# Reshaping a minibinder against a bacterial HAD-IA hydrolase

The target, a bacterial HAD-IA family hydrolase: MAVQGIIFGLDGVMVSMREPLGKLSPDDILPGVMALLARLKSRRVKLAVASSGKDMQFVLKRIGLEHFFDAVVDGSGIREGEPDPEVYLEAANKLGLLPEGCLVVEAGDAGVEAAVAGGMKVLAVGSAWENPKADYRSRALRSVDLDLILK

The starting 80-residue minibinder: QNYGGFRIEITIIYDPEKETASVFMRDGGETDSWSQAEKALLKMLRSVEELMADEPDEVSDREKAFYYALKSAYEKAKAQ

Co-folded model of the target and the binder:
């Protein structure tokens, strides 16, 4: 099934989380992310961000992406954190997509495990980029072949 | 007189079939300096500009069309 939605993890994928959260800004968005999001907006894919952590809405406000995504899922609506697939399954549901139509982008091994357990494709990046359970692996987001991962 | 800063909310709507964008800027009340949403939008435009300059073969015509549509829509919204 072709990819119809992409679900981004937050920490290590979108932003380098640092405290105090009130000091976060768009400058804390990780390299390559903004170009990737722009490239994806030129395509017919739905975009979500999901994390089992708290403060998702506050972080999105701080980095200037509060209203950018088609769906946002945080820890307030789930019972189990990664590696449990609940957070990514809820994101797929909010996008109106089957798990098979979704690709998860993750930088943590627990998040990769959660996506696999949910029956989703995975692009592993950052510290998880060599994870063998992922369908795709890339050291850097700007180098990702969109025609390959969206097919 | 201790007012908190207000945020400008920015909504981006893009139609990839028509290659058209709309940018809606909504004032949250009191005015101040750059909002985080506007900073993020400008960072997005800059990031695509840099990609086009540094790796022109990695940016498709579709991706360039999005950039120009977004830039034009932002400038239109900013001009009021």
């Amino acid at each position: 099934m072709a990819v119809q939605g992409i679900i981004f993890g937050l920490d290590g994928v979108m932003v380098s989380m640092r405290e105090p959260l009130g000091k976060l800004s768009p400058d804390d968005i990780l390299p390559g992310v903004m170009a990737l999001l722009a490239r994806l907006k030129s395509r017919r894919v739905k975009l979500a961000v999901a994390s089992s952590g708290k403060d998702m809405q506050f972080v999105l406000k701080r980095i200037g992406l509060e209203h950018f995504f088609d769906a946002v899922v945080d820890g307030s609506g789930i019972r189990e954190g990664e590696p449990d697939p609940e957070v990514y399954l809820e994101a797929a549901n909010k996008l109106g997509l089957l798990p098979e139509g979704c690709l998860v982008v993750e930088a943590g091994d627990a998040g990769v495990e959660a996506a696999v357990a949910g029956g989703m494709k995975v692009l592993a990046v950052g510290s998880a980029w060599e994870n063998p359970k992922a369908d795709y692996r890339s050291r850097a987001l700007r180098s990702v072949d969109l025609d390959l991962i969206l097919k | 007189q201790n007012y908190g800063g207000f945020r400008i909310e920015i909504t981006i709507i893009y139609d990839p079939e028509k290659e058209t964008a709309s940018v809606f800027m909504r004032d949250g009340g009191e005015t101040d300096s750059w909002s985080q949403a506007e900073k993020a939008l400008l960072k997005m435009l800059r990031s695509v500009e840099e990609l086009m300059a540094d790796e022109p073969d990695e940016v498709s015509d579709r991706e360039k069309a999005f950039y120009y549509a977004l830039k034009s829509a932002y400038e239109k919204a900013k001009a009021q």

The binder's first helix lies across a largely nonpolar patch formed by target Pro26, Met34, Leu37, Ala38 and Phe68. Its second helix faces a basic stretch that includes target Arg39, Lys41 and Arg43. Every structure and binding effect here is computed, not measured. Substitutions always refer to the binder.

## The helices and their loops

The first variant combines p.Pro16Gln, p.Glu63Arg and p.Phe66Tyr. Pro16 grazes the target, Glu63 forms salt bridges with target Arg39 and Arg43, and Phe66 rests against target Ala38, Lys41 and Ser42. The calculation strongly disfavors the trio, and no reliable pose emerges. Placing arginine beside two others may cause repulsion, though any of the three substitutions could contribute.

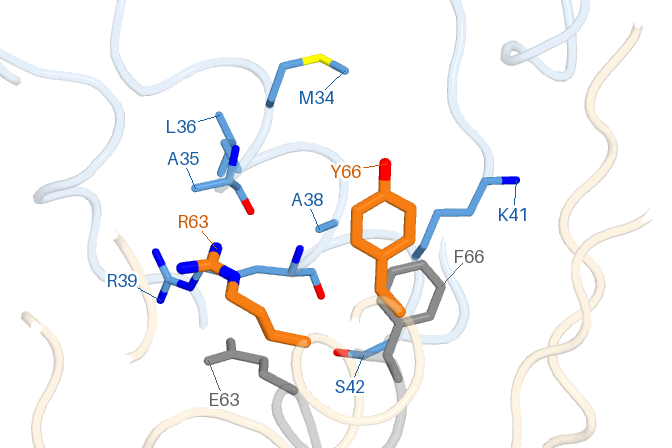
p.Glu63Arg and p.Phe66Tyr overlaid on the earlier pose near target Ala38, Arg39 and Ser42, with old side chains gray, new ones orange and target residues blue. Each close-up shows one of several predicted models, with close polar atoms joined by dashes; the discussion ignores those that don't recur across predictions.

Next come p.Lys43Leu, p.Glu58Val and p.Ser60Ala. Lys43 lies against target Pro26 and Met34, Glu58 brushes target Arg39, and Ser60 has no stable partner. The set is predicted to be beneficial and becomes the running best. Leu43 keeps both contacts, probably suiting these nonpolar neighbors better than lysine. Val58 meets target Ser143 and makes a backbone hydrogen bond to target Arg39, while Ala60 skims target Arg43. The credit cannot be divided.

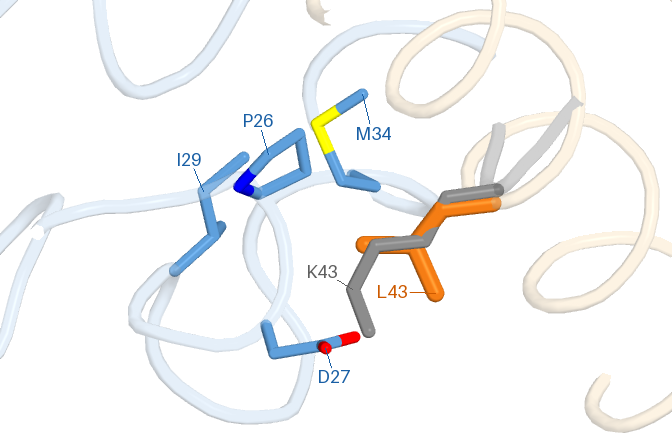
p.Lys43Leu beside target Pro26, Ile29 and Met34.

p.Gly4Tyr and p.Asp57Gly alter loop residues with no lasting target contact. The predicted effect is neutral. Neither replacement engages the target, which probably explains the indifference.

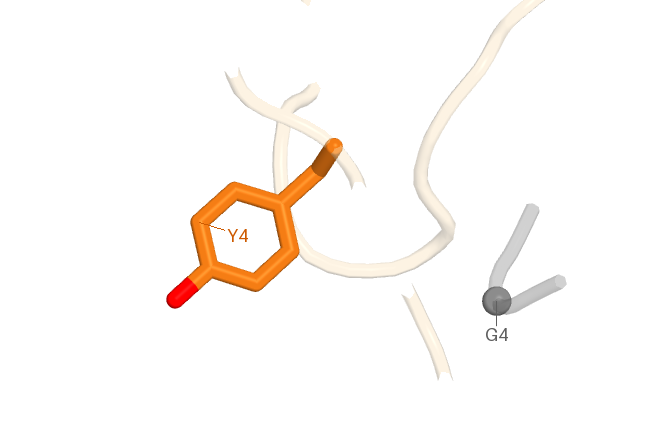
p.Gly4Tyr, with the old binder overlaid on the new pose and no target residue close enough to draw.

With p.Asp54Glu and p.Arg62Glu, the variant changes a salt bridge partner of target Arg142 and an arginine lying against target Ser42 and Arg43. The calculation has no preference. Glu54 keeps its bridge and Glu62 gains one with target Arg43, but binder Gln36 loses contacts, possibly offsetting the better charge match.

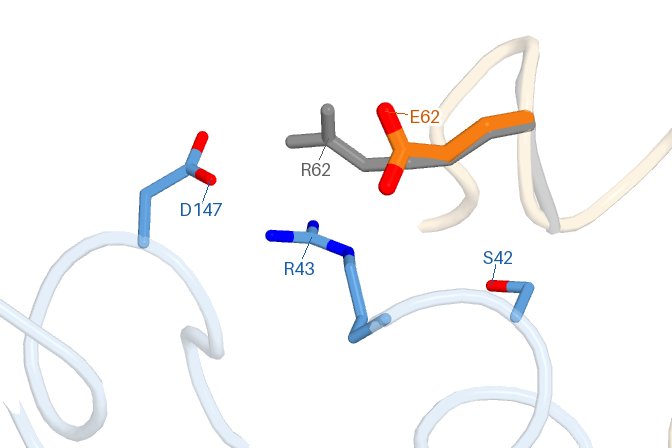
p.Arg62Glu near target Ser42, Arg43 and Asp147.

## The third strand and its neighbors

p.Gln36Met and p.Ala37Ser sit where the third strand approaches the first helix. Gln36 touches target Ser25, Pro26 and Arg62, while Ala37 only grazes target Gly64. The pair is strongly favored by the calculation and becomes the running best. The pose shifts: Met36 settles against target Leu65 and Phe68, and Ser37 forms a backbone-to-backbone hydrogen bond with target Gly64. A nonpolar anchor beside a paired backbone plausibly explains the gain, although neither substitution is tested alone.

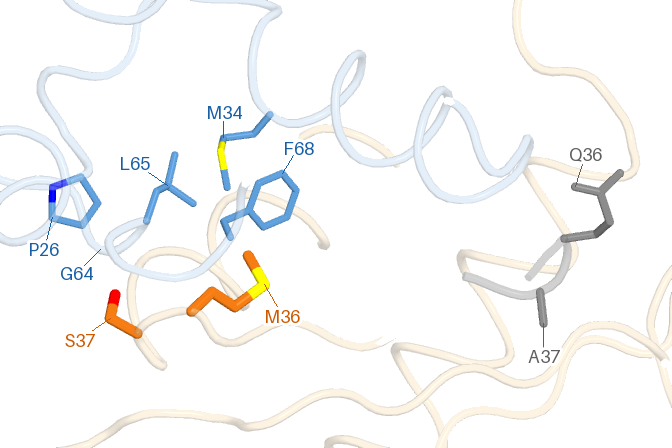
p.Gln36Met and p.Ala37Ser near target Gly64, Leu65 and Phe68, with the old binder overlaid on the new pose.

The following variant carries p.Glu55Asp and p.Arg62Lys. Glu55 bonds with target Arg142 and Ser143, and binder Arg62 contacts target Ser42 and Arg43. Predicted binding is essentially unchanged. Both replacements give up those contacts, suggesting that they contribute little.

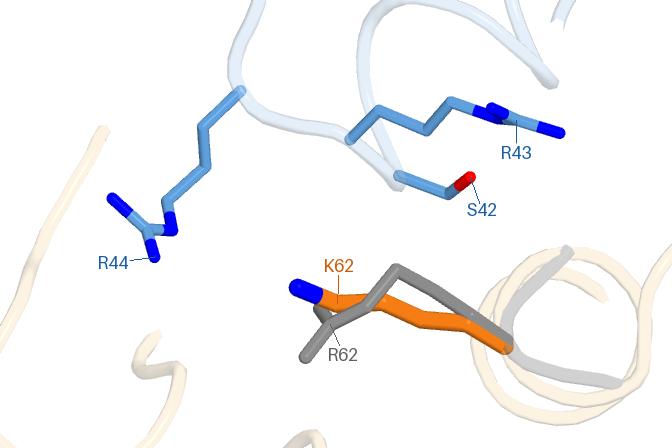
p.Arg62Lys beside target Ser42, Arg43 and Arg44.

p.Met36Ile, p.Ser37Leu and p.Lys39Phe replace both newly installed residues, plus a lysine that touches target Pro26 and pairs with target Asp27. The combination is predicted to be severely deleterious, leaving no dependable pose. Branched isoleucine may fit poorly where flexible methionine sat, but the other two substitutions are also suspects.

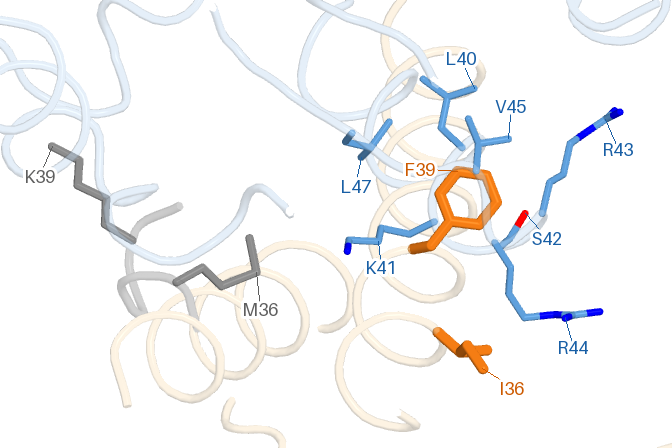
p.Lys39Phe and p.Met36Ile overlaid on the earlier pose, with target residues including Lys41, Ser42 and Arg44.

## The helical face and its polar rim

In p.Met44Ile, p.Glu50Pro and p.Phe66Gly, three contacting helix residues change. Met44 reaches target Met34, Leu37, Ala38 and Phe68, Glu50 makes a backbone hydrogen bond to target Arg142, and Phe66 covers target Ala38, Lys41 and Ser42. This variant is disfavored by the calculation. Ile44 no longer reaches target Leu37 or Phe68, and Pro50 and Gly66 retain only glancing contacts. Thinner packing is a likely cause, and proline and glycine may also destabilize their helices.

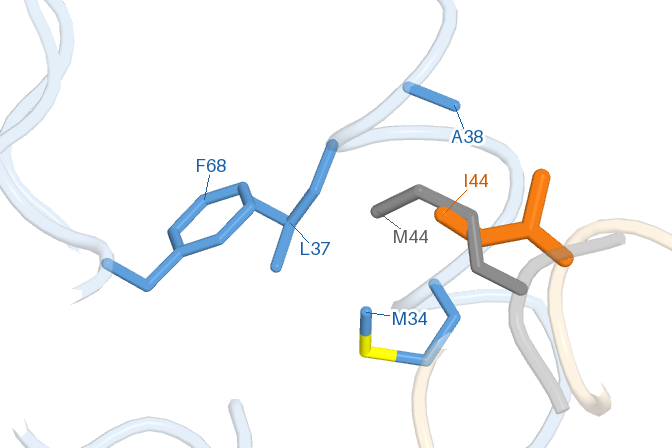
p.Met44Ile among target Met34, Leu37, Ala38 and Phe68.

p.Glu30Leu, p.Leu51Met and p.Glu63Leu affect residues touching target Arg44, Arg142 and the Arg39/Arg43 pair, respectively. Together they are predicted to be neutral. Leu30 keeps its contact, Met51 extends to target Arg39 and Ser143, and Leu63 lies against target Ala38 and Arg39. Nonpolar contact may compensate for Glu63's lost salt bridges.

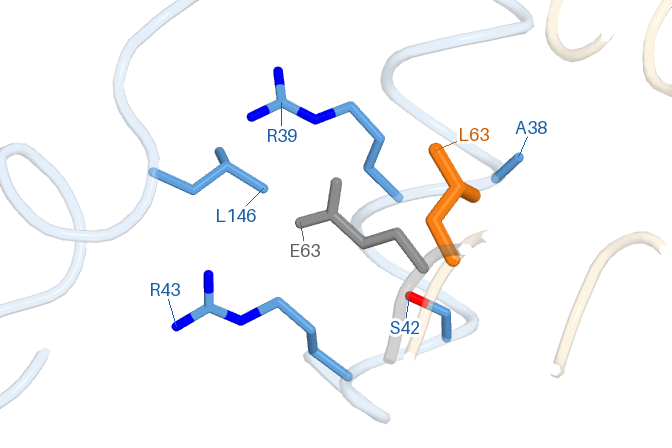
p.Glu63Leu near target Ala38, Arg39 and Arg43.

Then come p.Glu30Gln, at the contact with target Arg44, and p.Glu55Arg, at the bonds to target Arg142 and Ser143. The calculation registers no real difference. Gln30 hydrogen-bonds to target Arg44, whereas Arg55 merely skims target Ser143. Again, the salt bridge at position 55 looks dispensable.

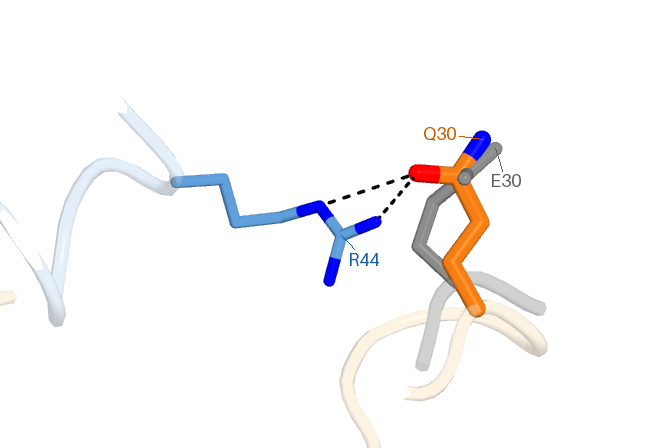
p.Glu30Gln beside target Arg44.

Another variant joins p.Asp32Ala, p.Ser37Gln and p.Leu51Ala. The original residues pair with target Lys41, bond to target Gly64 and lean on target Arg142, respectively. The predicted outcome is neutral. Both alanines largely lose touch with the target, but Gln37 preserves the backbone bond, which appears not to require serine.

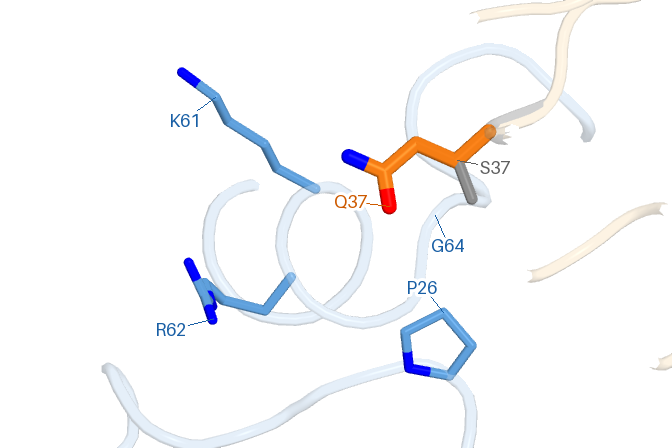
p.Ser37Gln near target Pro26, Arg62 and Gly64.

p.Met44Val and p.Glu63Tyr revisit the methionine in the nonpolar patch and the glutamate bridging target Arg39 and Arg43. The calculation disfavors them heavily. Of methionine's four partners, Val44 keeps only target Met34. Tyr63 touches target Ala38 and Arg39 and hydrogen-bonds to the backbone of target Ala35. Since the Leu63 variant tolerates losing the same bridges, the shortened residue 44 is the likelier cause, though tyrosine's bulk could matter too.

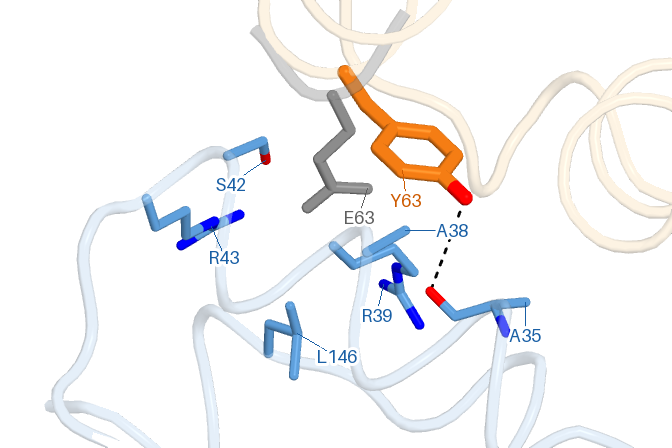
p.Glu63Tyr near target Ala35, Ala38, Arg39 and Arg43.

## Along the strand edge and first helix

p.Ser35Glu, p.Leu45Phe and p.Ala69Ser involve just one contacting residue, Ser35, whose backbone bonds to that of target His67. They are neither favored nor disfavored by the calculation. Glu35 keeps the bond and also leans on the histidine, while Phe45 and Ser69 stay clear of the target. The backbone seems to matter more here than the side chain.

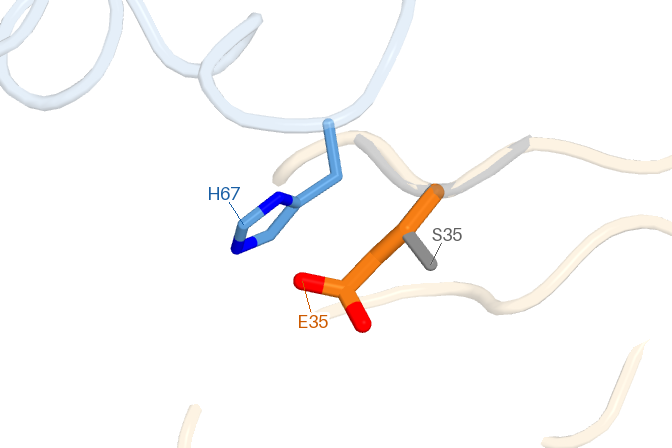
p.Ser35Glu beside target His67.

The next set is p.Glu30Phe, p.Glu55Arg and p.Ala60Ser, at residues touching target Arg44, touching target Arg142 and Ser143, and brushing target Arg43, respectively. Its predicted effect is negligible. Phe30 and Ser60 reproduce the old contacts, and Arg55 again loses its predecessor's bonds, consistent with a permissive rim.

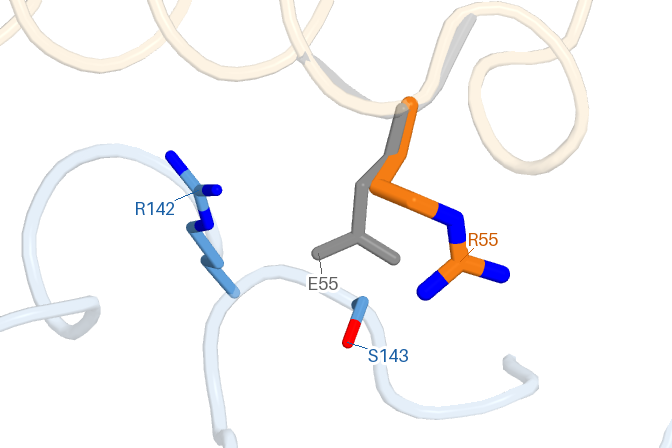
p.Glu55Arg near target Arg142 and Ser143.

Pairing p.Glu30Gln with p.Ser35Thr changes the neighbors of target Arg44 and His67. The calculation rates this level with the running best. Gln30 hydrogen-bonds to target Arg44, and Thr35 makes backbone bonds with target His67 and Phe68. The simultaneous loss of binder Asp32's salt bridge may cancel any benefit.

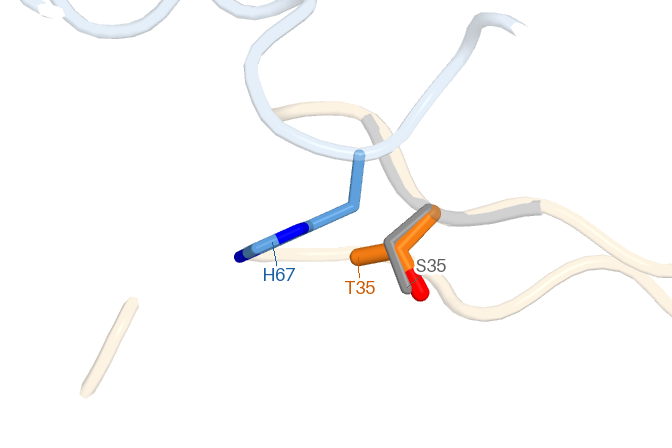
p.Ser35Thr beside target His67.

p.Leu43Phe, p.Glu50Tyr and p.Glu55Val replace a leucine nestled against target Pro26, Ile29 and Met34, and two glutamates bonded to target Arg142. These are predicted to be neutral. Phe43 retains all three partners, so this spot apparently accepts a larger nonpolar group. Tyr50 and Val55 only graze the arginine.

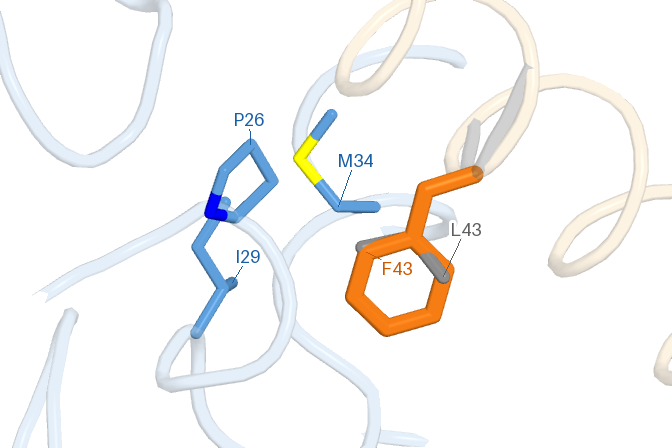
p.Leu43Phe against target Pro26, Ile29 and Met34.

p.Glu30Gln, p.Ser35Arg and p.Ser37Thr run along the strand, at residues facing target Arg44, His67 and Gly64, respectively. Predicted binding holds steady. Gln30 again bonds to target Arg44, Arg35 pairs its backbone with target His67 and Phe68, and Thr37 keeps the bond to target Gly64. Preserved backbone pairing probably accounts for the tolerance.

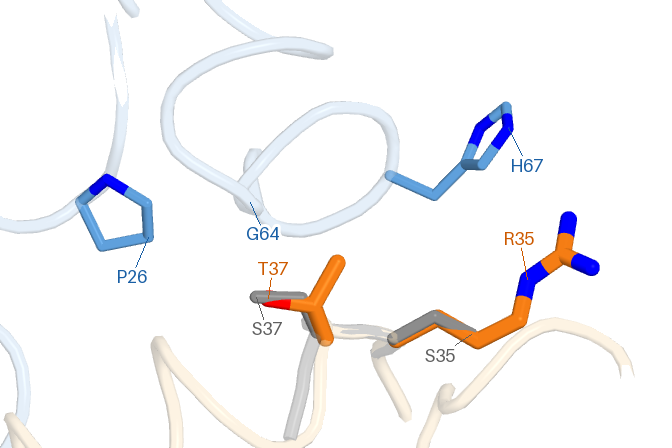
p.Ser35Arg and p.Ser37Thr near target Pro26, Gly64 and His67.

## What this target wants from a binder

The overall best design carries p.Gln36Met, p.Ala37Ser, p.Lys43Leu, p.Glu58Val and p.Ser60Ala. The calculation strongly favors it over the start and models its interface with confidence.

Its sequence: QNYGGFRIEITIIYDPEKETASVFMRDGGETDSWSMSEKALLLMLRSVEELMADEPDVVADREKAFYYALKSAYEKAKAQ

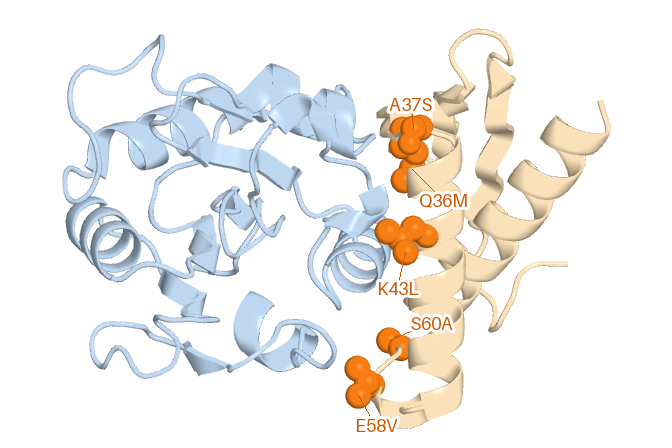
The final complex, with the target pale blue, the binder pale orange and side chains that differ from the start as orange spheres.

The predictions favor a nonpolar center. Long, flexible methionines at binder positions 36 and 44 converge on target Phe68, and leucine or phenylalanine at 43 covers target Pro26, Ile29 and Met34. Phe66 is worth keeping against target Ala38, Lys41 and Ser42, although its role is never isolated.

They also favor a strand whose backbone pairs with target His67 and Gly64. Binder position 35 accepts serine, threonine, glutamate or arginine, and 37 accepts serine, glutamine or threonine. At the rim, positions 30, 51, 55 and 62 tolerate varied side chains, and rearranging salt bridges brings no predicted gain.

Position 63, facing target Arg39, accommodates glutamate or leucine, whereas arginine and tyrosine appear only in disfavored variants. The predictions likewise caution against β-branched residues at 36 or 44, leucine at 37 together with phenylalanine at 39, and proline or glycine in the contacting helices, though each warning rests on substitutions made in combination.